# Side-chain swaps in a minibinder against NusB

The target is the transcription antitermination protein NusB from Acetobacterium.

Target sequence: MSRKKEREYALKGIFQLDFHPEPGDFTESIAFFLEDNELDLKYGKTLIDNTEAHLAEIDSILDDYLKVTWKIDRIPKVEKSVLRLAICELKYMDEKVPFEVVINEAIELTKKFGDEDGKNYVNGILNKIVKDELNECP

Starting binder sequence: SDKDFRKAASEAMELADEAKKAGIKKSELKALFKKIKKIAFSYIDNKGNAQMLFEVLKIRVYDRIFVDNQ

Modelled complex:
Amino acid sequence: MSRKKEREYALKGIFQLDFHPEPGDFTESIAFFLEDNELDLKYGKTLIDNTEAHLAEIDSILDDYLKVTWKIDRIPKVEKSVLRLAICELKYMDEKVPFEVVINEAIELTKKFGDEDGKNYVNGILNKIVKDELNECP
Amino acid sequence: SDKDFRKAASEAMELADEAKKAGIKKSELKALFKKIKKIAFSYIDNKGNAQMLFEVLKIRVYDRIFVDNQ
Repeated sequence: MSRKKEREYALKGIFQLDFHPEPGDFTESIAFFLEDNELDLKYGKTLIDNTEAHLAEIDSILDDYLKVTWKIDRIPKVEKSVLRLAICELKYMDEKVPFEVVINEAIELTKKFGDEDGKNYVNGILNKIVKDELNECP
Repeated sequence: SDKDFRKAASEAMELADEAKKAGIKKSELKALFKKIKKIAFSYIDNKGNAQMLFEVLKIRVYDRIFVDNQ
């Protein structure tokens, strides 16, 4: 339960990177809106920080999987933010979350905050990324 | 365009600065957030993007007024 809320917090932090790239610790502000003064958002903050730290790499991965009909700057901003969060969780976190969980949680975020067709779009891209990782051989 | 998001954010932060100077209390935030919502939806046509921008701006406005004492 708290991981789902931490991903929602992280989504809000990642959403603003294209127009307000200055990171901040918004834990107190989030605790006010959730009415939870003991809220620990450490995982969510790490998601935001690692996404920002690896943003060029994450966007390069996205560009590789977005077809010629879409550029990274033309996808809906919520869906783009969900994809950035998910790629960070797959590739740029010390703690490894099972890819099935990452994809499912990304779909749930898209259903809650994105466009009606966004979940199919996010699902398709993330499954391609995971498929390539699973087929990776030394 | 990111330009519209930046304009909305700048306008929201101006309201936050005015509210902070006026000594706004937490009990008065509902009225301020109604103004922030109008800003987000006036600049952004996509309802999902506008709603997310509003959520983000609420967090940043609260932080500017009550947390960030720079």

Every structure and binding outcome here is a computational prediction, not an assay result.

## Round 1: position 60

Swapping R to P at position 60 greatly worsens predicted affinity. In binder helix 3, arginine hydrogen-bonds to target Q16 and rests against target H20 and F26; proline keeps only F26. Lacking a backbone NH, it probably also disturbs the helix. The starting design remains the parent sequence, on which the next swap is made.

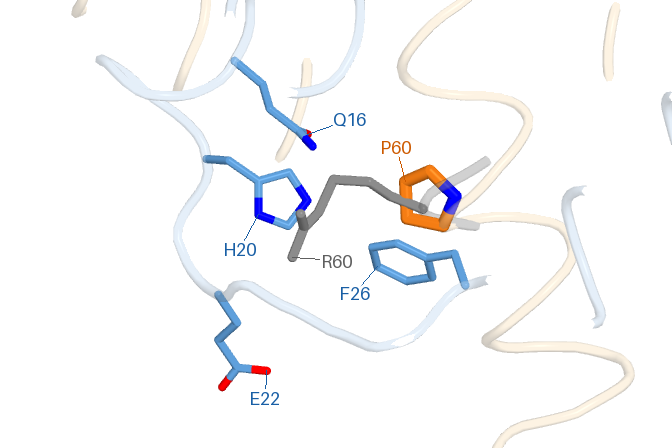
R to P at position 60, with the old side chain gray, the new one orange, and target Q16, H20, E22 and F26 blue. Dashes in these pictures mark polar contacts in a single prediction; some don't hold up in repeat predictions, and the text doesn't count them.

## Round 2: position 49

After N to D at position 49, the binder is predicted to hold the target far more tightly than the parent sequence does. This helix 3 residue keeps its hydrogen bond to the backbone of target V78, adds one to that of K77, and packs against P76 and K77. Carboxylates accept backbone hydrogen bonds well, which plausibly outweighs repulsion from nearby target E79. D49 is carried forward.

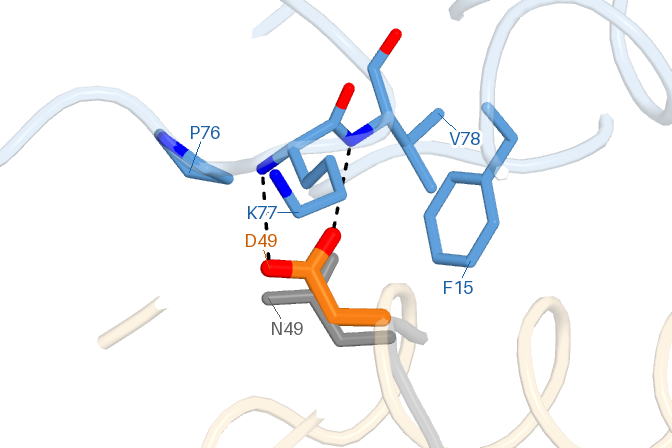
N to D at position 49, beside target F15, P76, K77 and V78.

## Round 3: position 63

For D to L at position 63, computed binding is much weaker. The helix 3 aspartate touches target F26 and hydrogen-bonds to target S29. The variant cannot be placed reliably on the target, so its contacts are unknown, though this site may prefer a polar side chain. D63 stays.

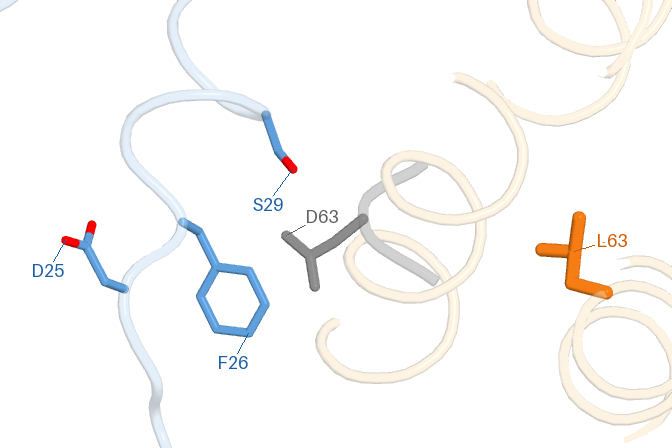
D to L at position 63, overlaid on the parent sequence's pose near target D25, F26 and S29.

## Round 4: position 56

With V to Q at position 56, the modelled interaction loses strength against the parent sequence. Valine, in helix 3, fits against target K12 and Q16, while glutamine meets only Q16. A compact nonpolar group may better suit the carbon stems of these polar residues. The swap is dropped.

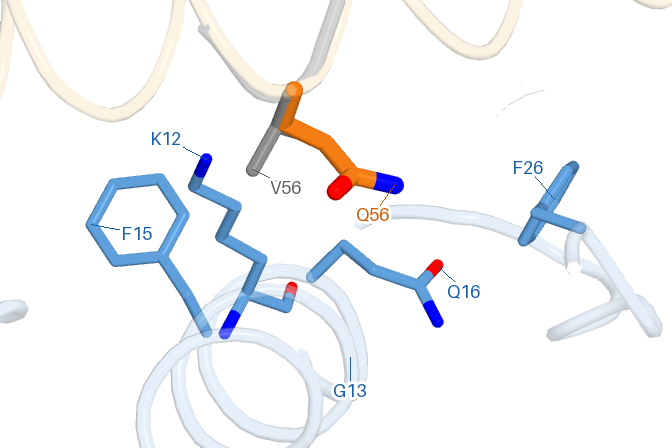
V to Q at position 56, among target K12, F15, Q16 and F26.

## Round 5: position 62

The variant with Y to L at position 62 is expected to associate about as readily as the parent sequence. In helix 3, tyrosine covers target S29, F32 and F33, whereas leucine reaches only F33. Contacts elsewhere shift both ways: binder K26 gains target F33 as binder I59 loses it. The ring seems dispensable, but the swap is not kept.

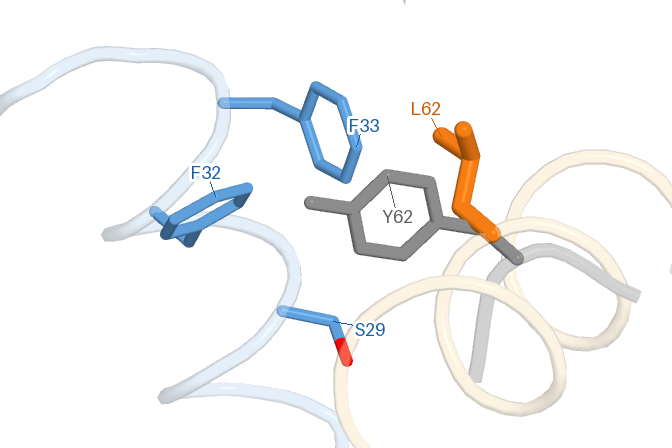
Y to L at position 62, facing target S29, F32 and F33.

## Round 6: position 62

Changing Y to R at position 62 appears inconsequential for predicted binding. Like leucine, arginine retains only target F33 of tyrosine's three partners. Two such different replacements suggest that some hydrocarbon against that ring is enough. The parent sequence keeps Y62.

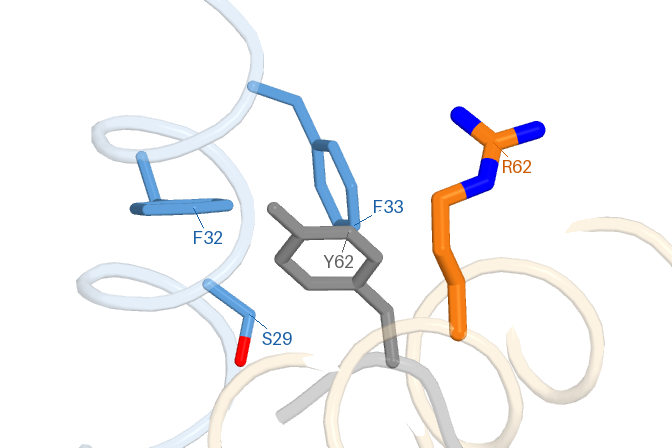
Y to R at position 62, facing target S29, F32 and F33.

## Round 7: position 49

Swapping D to P at position 49 sharply lowers predicted affinity. Proline touches target V78 but loses aspartate's hydrogen bonds to the backbone of target K77 and V78. Its side chain has no acceptor to replace them, which likely contributes to the loss. D49 stays.

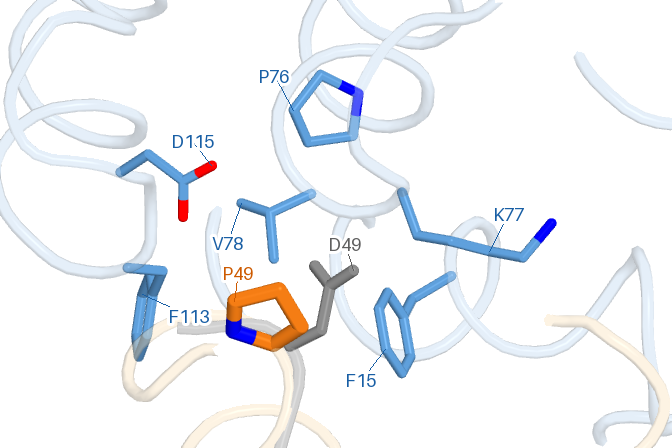
D to P at position 49, near target P76, K77, V78 and F113.

## Round 8: position 55

After E to Y at position 55, the modelled binder holds on about as tightly as the parent sequence. This helix 3 position trades a salt bridge with target K12 for packing against target F113. The two may be of similar worth, or neither may matter much. E55 is retained.

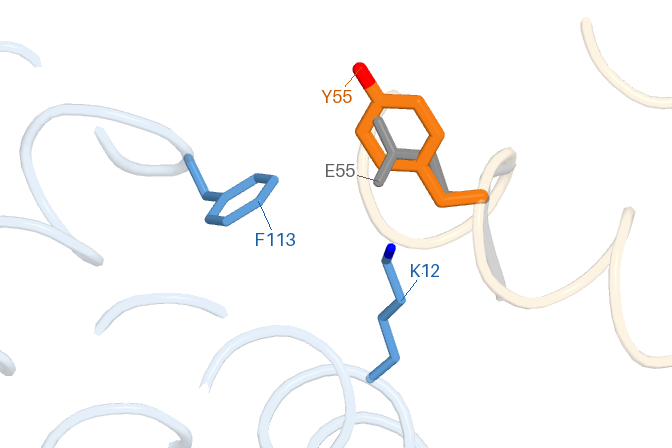
E to Y at position 55, with target K12 and F113.

## Round 9: position 52

Computed binding for M to W at position 52 is far weaker. From helix 3, both side chains contact target L11, K12, F15, V78 and F113, so their partners alone do not explain the result. Rigid, bulky tryptophan may fit this largely hydrophobic pocket poorly and shift the helix; consistent with that, binder R60 and D63 both lose target F26. M52 stays.

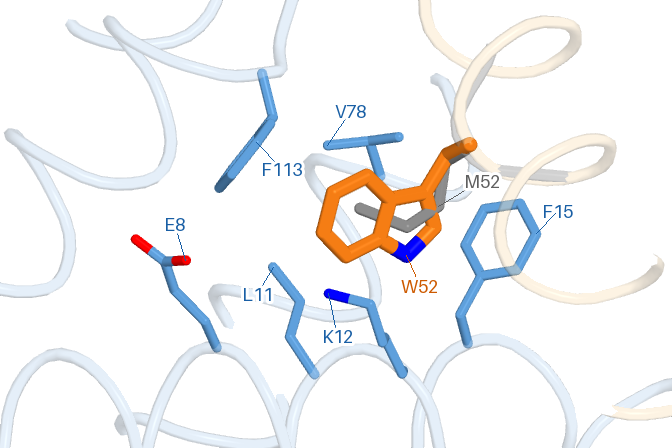
M to W at position 52, among target L11, K12, F15, V78 and F113.

## Round 10: position 5

With F to Y at position 5, the predicted interaction roughly keeps the strength of the parent sequence. Either ring reaches from helix 1 to target F15, F19 and K77, and the added hydroxyl finds no hydrogen-bond partner on the target. The swap is set aside.

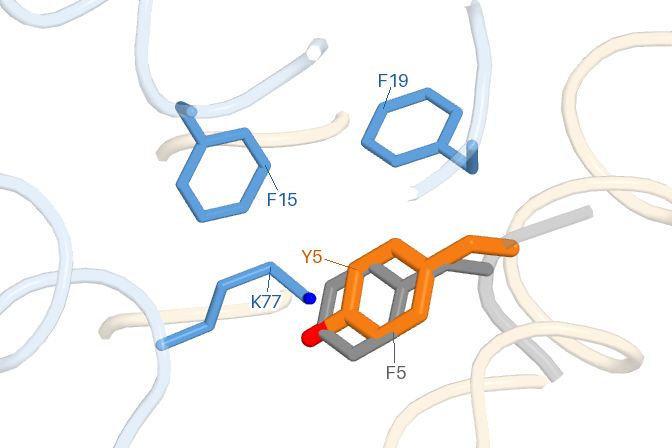
F to Y at position 5, against target F15, F19 and K77.

## Round 11: position 49

The variant with D to V at position 49 is expected to associate less readily than the parent sequence. Valine contacts target F15 but gives up aspartate's grip on target P76, K77 and V78. As with proline, nonpolar packing seems a poor substitute for hydrogen bonds to the backbone. D49 remains.

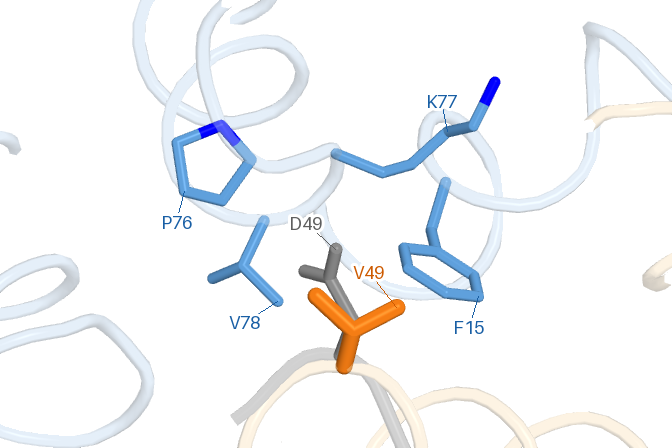
D to V at position 49, beside target F15, P76, K77 and V78.

## Round 12: position 46

Changing N to L at position 46 appears neutral for predicted binding. This binder loop residue exchanges a hydrogen bond to target D115 for contact with target P76, suggesting that the bond is not essential. The parent sequence is unchanged.

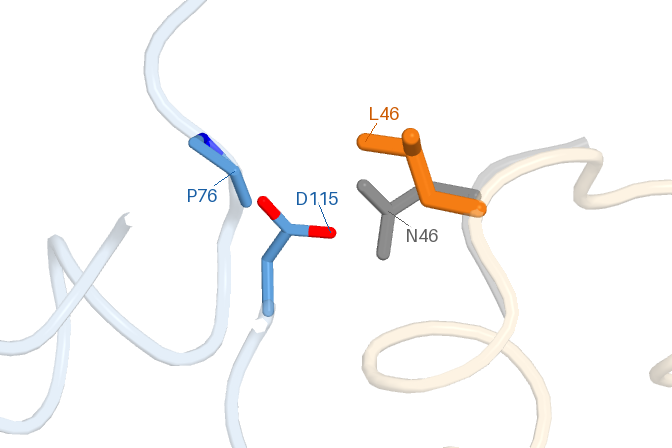
N to L at position 46, with target P76 and D115.

## Round 13: position 58

Swapping K to E at position 58 leaves predicted affinity about the same. Both residues lean from helix 3 onto target F33, probably through their methylene groups, which would explain why reversing the charge matters little. K58 stays.

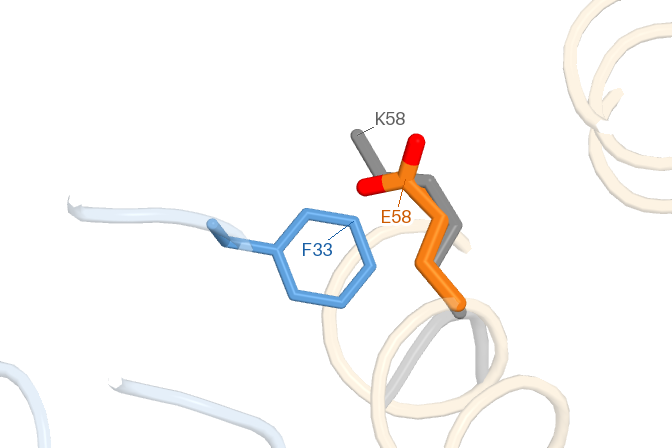
K to E at position 58, next to target F33.

## Round 14: position 53

After L to Y at position 53, the binder is predicted to hold on more loosely than the parent sequence. Tyrosine keeps this helix 3 position's contacts with target F15 and F19 and adds a hydrogen bond to target H20. However, binder R6 loses target F19 while binder D2 gains it, so the larger ring may unsettle neighbouring packing. The swap is dropped.

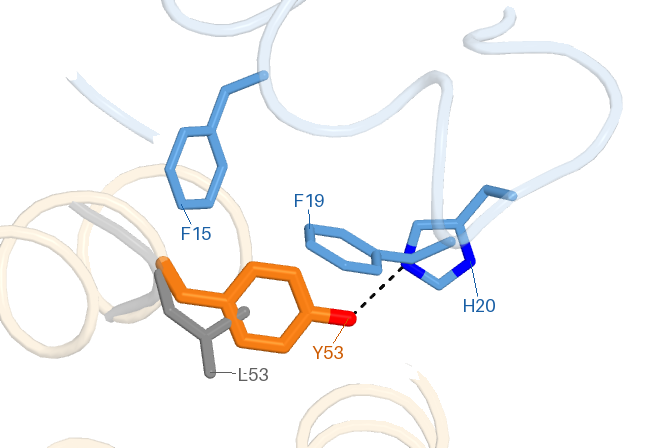
L to Y at position 53, near target F15, F19 and H20.

## Round 15: position 63

For D to K at position 63, computed binding is tighter. Lysine rests against target S29, giving up aspartate's hydrogen bond there and its contact with target F26. Elsewhere, binder K26 gains a salt bridge with target E35. Unlike leucine, lysine keeps the site polar, and its positive charge may suit this acidic stretch of the target. K63 joins the parent sequence.

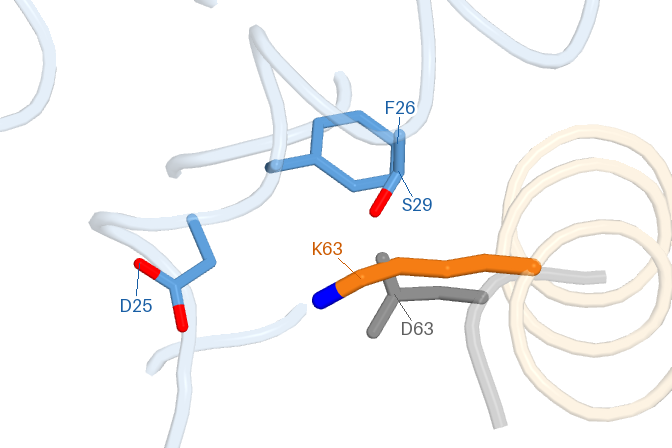
D to K at position 63, near target D25, F26 and S29.

## Round 16: position 33

With F to Y at position 33, the modelled interaction is about as strong as that of the parent sequence. Both rings extend from binder helix 2 to the target's own F33, and the hydroxyl apparently adds little. Binder A9 gains contact with target F19, but the swap is not carried forward.

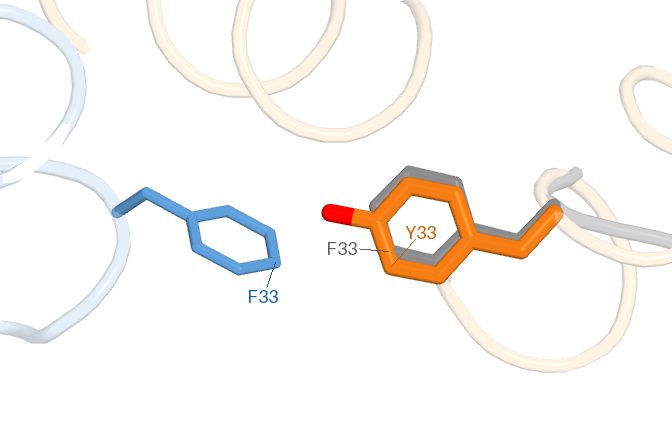
F to Y at binder position 33, against target F33.

## What NusB wants from a binder

The best-ranked design combines N to D at position 49 with D to K at position 63. Its predicted binding is far better than that of the start, and its interface is modelled with confidence.

Final binder sequence: SDKDFRKAASEAMELADEAKKAGIKKSELKALFKKIKKIAFSYIDNKGDAQMLFEVLKIRVYKRIFVDNQ

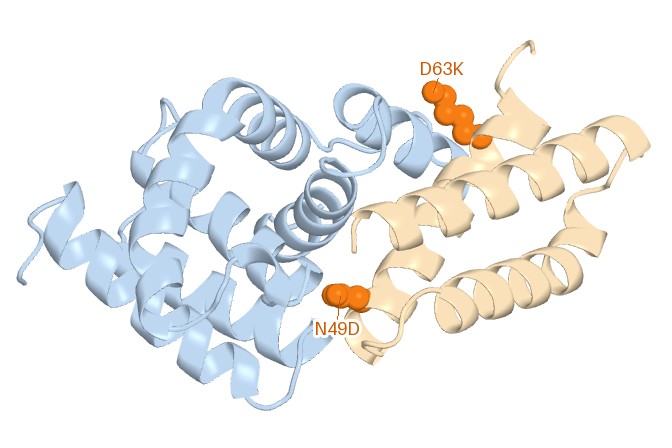
The whole final complex, with the target pale blue, the binder pale orange, and binder D49 and K63 as orange spheres.

The predictions favor an interface carried by binder helix 3. They prefer aspartate at 49, bonding to the backbone of target K77 and V78, and flexible methionine at 52, in the pocket beside target F15. Modest aliphatic side chains suit 53 and 56. Arginine at 60 reaches target Q16, H20 and E22 in the final model, although it is compared only with proline. At 63, a charged residue is favored, lysine over aspartate.

Binder positions 5, 33, 46, 55, 58 and 62 tolerate the swaps tried, without benefit. The predictions argue against proline at 49 or 60, valine at 49, large aromatic rings at 52 or 53, glutamine at 56 and leucine at 63.